Interviewer: A lysine on one of the target's helices lies nested among the nanobody's side chains. The target is a bacterial flavodoxin-like fold domain-containing protein, and both chains are numbered sequentially, without an antibody scheme.

The target sequence is: MEQEKINHCDTIIFIYPVFWTEAPAKLVGWFDRVWTYGFAYGNRSMKKLDKAYVICIAGRSLSHLQEHGHLQSMKSVMLEDRIFDRAKSKELIVLDSMTKFNEEVRRLNWDKHLHTVYQLGQSL

The starting nanobody is: QVQLVETGGGLVQPGGSLRLSCTASGFTGVINFMTWYRQAPGKQRELVAVILPPIGITNYTDSVRGRFTISRDNTKNMVYLQMNSLKPEDTAVYYCNVQGADSWGQGTQVTVSS

The two are predicted to dock like this:
């Protein structure tokens, strides 16, 4: 079902909130069930996608995530392992600084993030 | 630690052009988003333009679309805003922001007046 959907598209987009550097349990479980032997690896039947995007929503700033090694860990897991060569191009985009503790920072970043993802959607 | 310096503002007549520059120094991280914001007297700071080079995205607030162009120098941590067909309502202090900078620069004043 999910595997059949993937083989009928050219672009895959993973959108999730960052919980403790990781994706939510539901998305991790999705990979466990969908990225299986014979589909995603081995004699794999998965088509090579044109594009894969990983869009992460984070409360912390990008500088915080980078300084603490969290950004590299996110890229290693999502881009270098899960996606790897299963798409011709891949990008990880952090929609950062969505902290609940500063309304002005959240407003300015929300506006920036919405303009970005709207344009990405228009270009698909 | 990251310092942002905006330059290129000035006084210009309606219909004129200006090119703003933003230099980011002290940066040690990966820059994804680069943005221009502006703040007119008595108003909240608002988005003007955003660029996300890795995926080839640029976007603009409606009031500047078609008149302003955001760009970056890929070899430097520099952001530009080319402003054409300037109008009195573009009068504001313009601020750049780069992803990874936690503070604002002083901004650069743009005044469009007869």
């Amino acid at each position: 079902m999910e595997q059949e959907k993937i083989n009928h598209c050219d672009t895959i987009i993973f959108i999730y909130p960052v919980f403790w550097t990781e994706a939510p349990a539901k998305l991790v479980g999705w990979f466990d069930r969908v990225w299986t032997y014979g589909f995603a690896y081995g004699n794999r039947s998965m088509k090579k996608l044109d594009k894969a995007y990983v869009i992460c929503i984070a409360g912390r700033s990008l500088s915080h995530l980078q300084e603490h090694g969290h950004l590299q860990s996110m890229k290693s897991v999502m881009l270098e392992d899960r996606i790897f060569d299963r798409a011709k191009s891949k990008e990880l985009i952090v929609l950062d600084s969505m902290t609940k503790f500063n309304e002005e920072v959240r407003r300015l970043n929300w506006d920036k993030h919405l303009h970005t993802v709207y344009q990405l959607g228009q270009s698909l | 630690q990251v310092q942002l310096v905006e330059t290129g503002g000035g006084l210009v007549q309606p219909g004129g052009s200006l090119r703003l520059s933003c230099t980011a120094s002290g940066f040690t991280g990966v820059i994804n988003f680069m943005t221009w914001y502006r703040q007119a007297p008595g108003k909240q700071r608002e988005l003007v333009a955003v660029i996300l080079p890795p995926i080839g995205i640029t976007n603009y607030t409606d009031s500047v679309r078609g008149r302003f162009t955001i760009s970056r120098d890929n070899t430097k941590n520099m952001v530009y805003l080319q402003m054409n067909s300037l109008k009195p309502e573009d009068t504001a202090v313009y601020y750049c922001n780069v992803q990874g900078a936690d503070s604002w620069g002083q901004g650069t004043q743009v005044t469009v007046s007869s």

What surrounds that lysine?

Designer: Target Lys112 meets the binder's Phe33, Thr35, Leu47 and Val50. All structures here are predictions, and the outcomes are computed from their interfaces, never measured. Each variant is compared with the parent, the best design so far.

Interviewer: What does Gln99Asn do?

Designer: In CDR3, Gln99 rests against target Leu62 and Asp96, hydrogen bonding to Asp96 and the Val94 backbone. The variant ranks far worse, and no reliable pose emerges. Asparagine keeps the amide but is a carbon shorter, so it may not reach those partners.

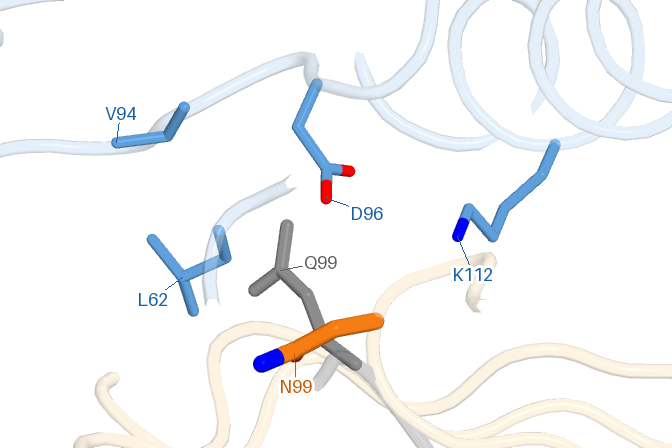
Gln99Asn laid onto the parent's pose, with the old side chain gray, the new one orange, and target Leu62, Val94, Asp96 and Lys112 blue. Dashes in these pictures mark polar contacts in a single prediction; some don't hold up in repeat predictions, and the text doesn't count them.

Interviewer: And Gly29Phe, in CDR1?

Designer: Gly29 only grazes target Gln66. Phenylalanine ranks far worse, leaving the placement uncertain. The ring may lack room, or the loop may need glycine's flexibility.

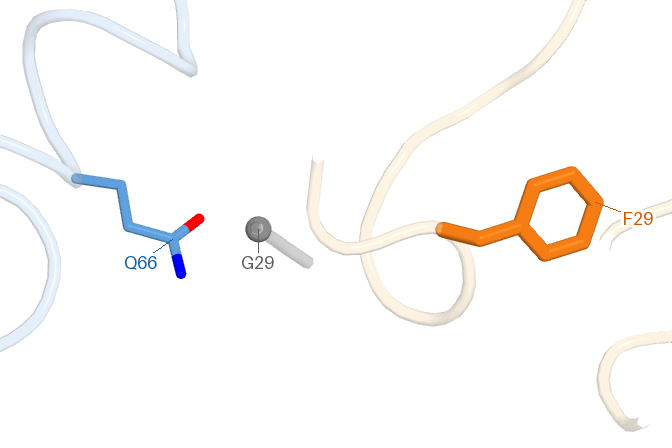
Gly29Phe laid onto the parent's pose, near target Gln66.

Interviewer: What about Gln99Ile?

Designer: This replaces the amide bonded to target Val94 and Asp96 with a branched hydrocarbon. It ranks far worse, again without a dependable pose. Isoleucine's side chain cannot hydrogen bond, which probably suits this partly polar spot poorly.

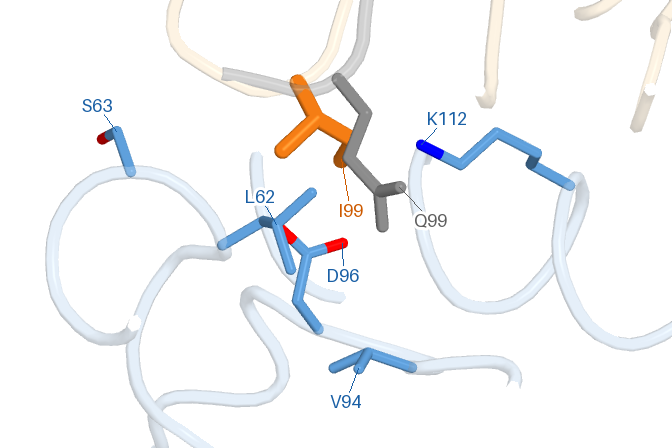
Gln99Ile laid onto the parent's pose, with target Leu62, Ser63, Val94, Asp96 and Lys112.

Interviewer: How does Ile55Phe fare?

Designer: Ile55, in CDR2, lies against target Tyr53, Glu91 and Ile93. The swap ranks far worse, and the binder cannot be placed with confidence. Both residues are hydrophobic, so I suspect the larger, flat ring fits badly.

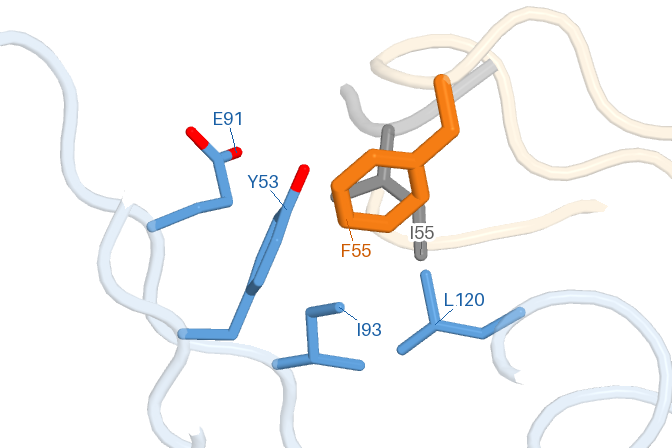
Ile55Phe with target Tyr53, Glu91, Ile93 and Leu120.

Interviewer: What happens with Asn59Thr?

Designer: Asn59, also in CDR2, touches target His115 and Gln119 and hydrogen bonds to the His115 backbone. Threonine ranks better and becomes the parent. It keeps both neighbors but loses the bond. Elsewhere, binder Asn32 gains target Leu62, binder Ala101 gains target Leu108, and Gln99 leaves Val94 and Asp96 to bond with target Ser63. A compact polar residue may let the whole binder settle differently.

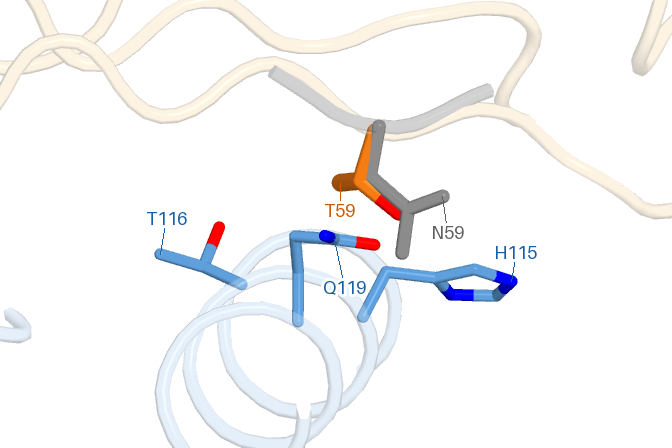
Asn59Thr with target His115, Thr116 and Gln119.

Interviewer: On that parent, what does Gln99Met do?

Designer: Gln99 now hydrogen bonds to target Ser63. With methionine the design ranks far worse. The binder takes a different pose, where Met99 touches target Ile13. Methionine has similar reach but no amide, so together with the asparagine and isoleucine results, this suggests that length and polarity both matter.

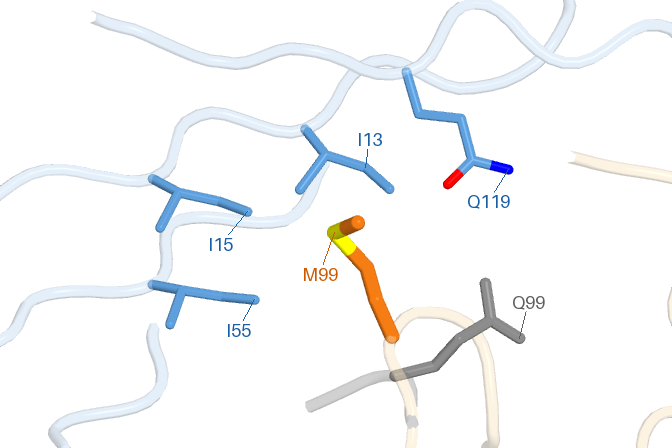
Gln99Met, with the old binder laid onto the new pose, near the target's Ile13, Ile15, Ile55 and Gln119.

Interviewer: And Thr59Ile?

Designer: Thr59 sits against target His115 and Gln119. This variant ranks far worse. Isoleucine adds target Thr116, but Gln99 returns from Ser63 to Val94 and Asp96, and the new Asn32 and Ala101 contacts vanish. Both residues branch close to the backbone, so threonine's advantage more likely comes from its small size or hydroxyl.

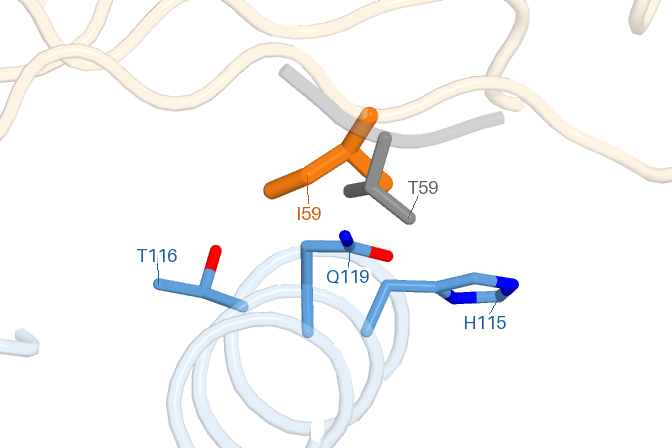
Thr59Ile with target His115, Thr116 and Gln119.

Interviewer: How does Thr59Leu compare?

Designer: It replaces the same threonine, beside target His115 and Gln119, and also ranks far worse. Leucine touches His115 and Thr116 but misses Gln119. Among other shifts, binder Phe33 trades target His113 for Ile93, and binder Tyr37 loses its hydrogen bond to the target's Leu108 backbone. A bulkier, nonpolar residue here seems to disturb the fit well beyond its neighbors.

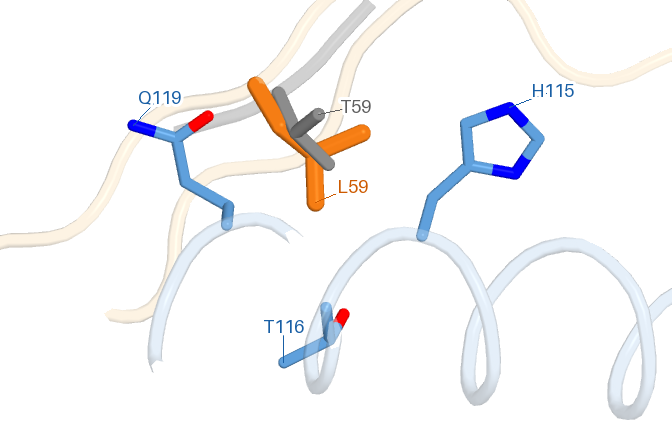
Thr59Leu with target His115, Thr116 and Gln119.

Interviewer: What about Asp102Glu, in CDR3?

Designer: In the parent, Asp102 just brushes target Val105. Glutamate ranks better and is carried forward. It packs against Val105, while the other contacts hold. The charge is unchanged, so the extra methylene probably supplies the reach to meet that hydrophobic side chain.

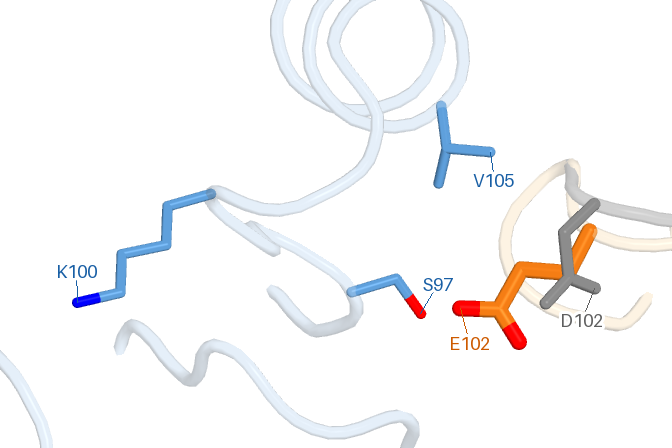
Asp102Glu with target Ser97, Lys100 and Val105.

Interviewer: What does Pro54His change?

Designer: Pro54, in CDR2, makes only glancing contact with target Glu91. The ranking is about the same, so proline stays. Histidine is just as peripheral, while binder Leu52 gains target Thr116 and Phe33 loses target Leu95. Those shifts may offset each other.

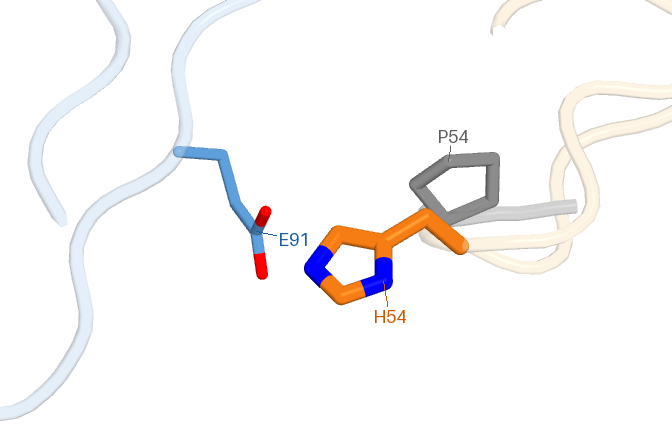
Pro54His near target Glu91.

Interviewer: And Phe33Leu?

Designer: This CDR1 ring lies against target Leu95, Lys112, His113 and Thr116. Leucine ranks worse. It retains Lys112 and Thr116 but loses Leu95 and His113. Despite some new packing elsewhere, binder Asn32 and Gly100 lose their hydrogen bonds to the target's Val94 backbone and Asn109, respectively. The broad ring apparently spans strand and helix in a way leucine cannot.

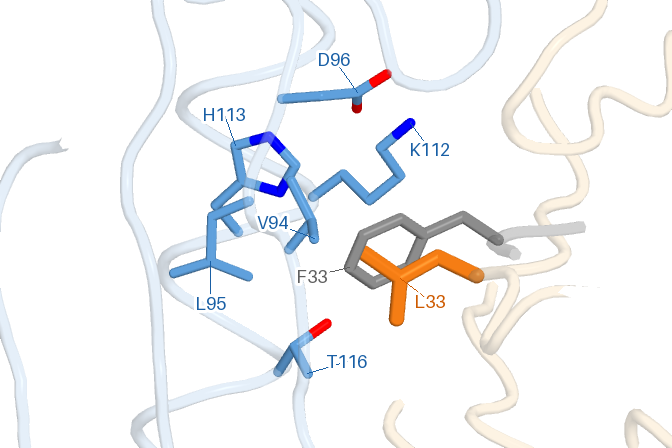
Phe33Leu with target Val94, Leu95, Asp96, Lys112, His113 and Thr116.

Interviewer: How does Gly100Ser turn out?

Designer: The backbone of Gly100, in CDR3, hydrogen bonds to target Asn109. The swap ranks far worse. That bond disappears, and serine only skims target Asp96, Ser97, Asn109 and Lys112, although Gln99 regains Leu62 and its bond to Asp96. Even a small side chain may keep the backbone from approaching closely.

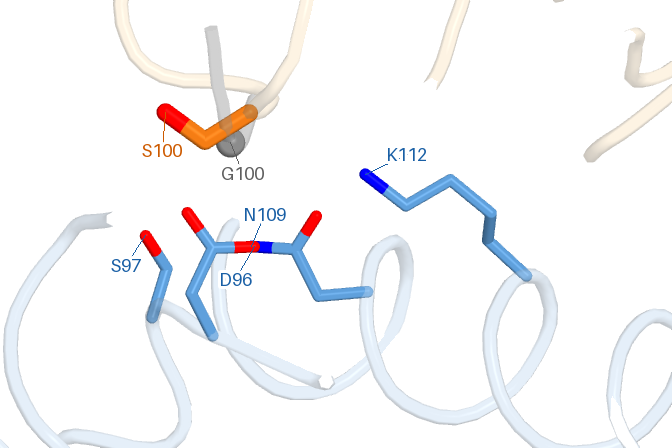
Gly100Ser with target Asp96, Ser97, Asn109 and Lys112.

Interviewer: What happens with Pro54Leu?

Designer: Pro54 hardly meets target Glu91, and leucine in its place ranks worse. The local contact stays marginal. Leu52 gains target Thr116, but binder Ile55 loses target Ile93 and Gly100 loses its bond to Asn109. Since histidine is tolerated, proline itself seems dispensable, and any cost from leucine looks indirect.

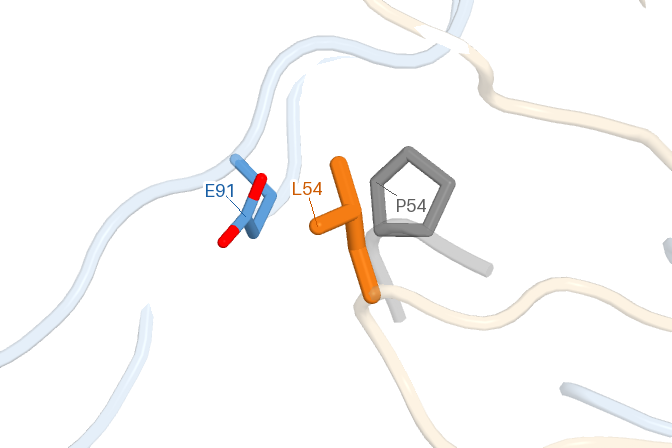
Pro54Leu near target Glu91.

Interviewer: What about Ile57Leu, in CDR2?

Designer: Ile57 leans on target Gln119 and Leu120. The variant ranks roughly level with the parent and is not kept. Leucine holds both contacts and adds Thr116. Nearby, Leu52 picks up target Ile93, while binder Ile55 trades it for target Tyr53. Either hydrophobic shape seems to serve.

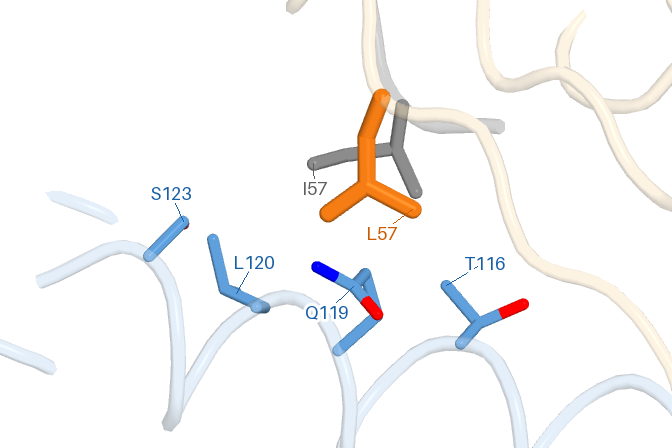
Ile57Leu with target Thr116, Gln119, Leu120 and Ser123.

Interviewer: And Val30Ile, in CDR1?

Designer: Val30 packs against target Gln66 and hydrogen bonds to it through the binder's backbone. The ranking is essentially unchanged, and valine remains. Isoleucine makes the same contacts, so its extra carbon appears to add little.

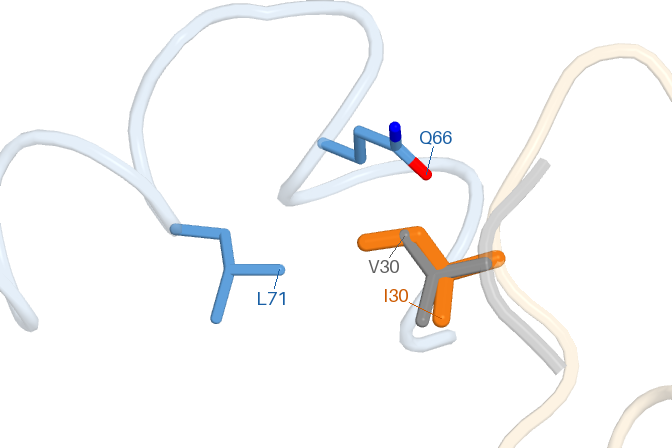
Val30Ile with target Gln66 and Leu71.

Interviewer: What does Ile57Thr do?

Designer: It puts a smaller, polar residue where isoleucine meets target Gln119 and Leu120. That ranks worse. Threonine touches the same residues, so the contacts alone don't explain it. Given that leucine is tolerated, hydrophobic bulk against Leu120 plausibly matters.

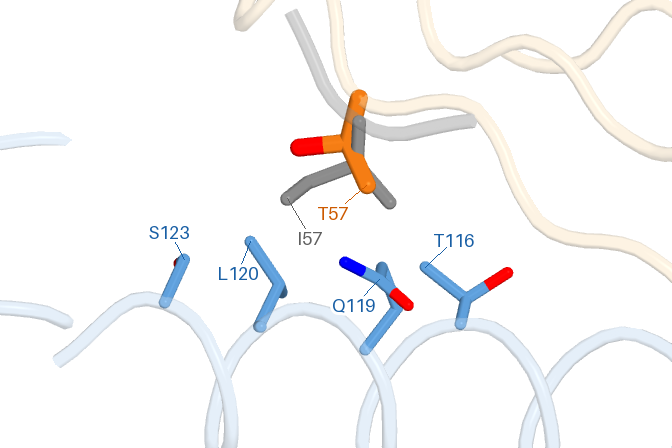
Ile57Thr with target Thr116, Gln119, Leu120 and Ser123.

Interviewer: Which design comes out best overall?

Designer: Asn59Thr/Asp102Glu, which ranks far better than the start and has a confidently predicted interface.

Its sequence is: QVQLVETGGGLVQPGGSLRLSCTASGFTGVINFMTWYRQAPGKQRELVAVILPPIGITTYTDSVRGRFTISRDNTKNMVYLQMNSLKPEDTAVYYCNVQGAESWGQGTQVTVSS

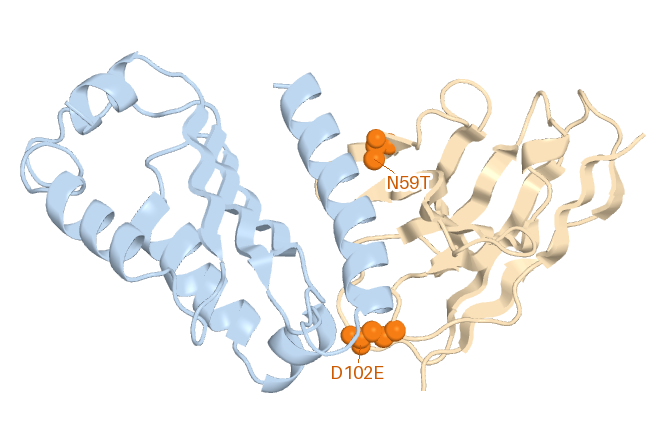
The whole final complex, with the target pale blue, the binder pale orange, and side chains that differ from the start as orange spheres.

Interviewer: What does this target want from a binder?

Designer: The predictions favor broad coverage of the helical surface around target Leu108 and Lys112. Binder Tyr37, Arg45, Ala101 and Trp104 gather on Leu108, while Thr35, Leu47 and Val50 meet Lys112, though no variant tests those positions. An aromatic ring at binder position 33 links that helix to target Leu95.

In CDR2, the predictions favor isoleucine at 55, a hydrophobic residue such as isoleucine or leucine at 57, and small, polar threonine at 59. In CDR3, they favor glutamine's long amide at 99, glycine at 100 for the backbone bond to target Asn109, and glutamate at 102 to reach target Val105. Position 30 takes valine or isoleucine, and 54 takes proline or histidine.

They disfavor phenylalanine at 29 or 55, leucine at 33 or 54, threonine at 57, bulky hydrophobes at 59, a shorter or nonpolar residue at 99, and even serine's small side chain at 100.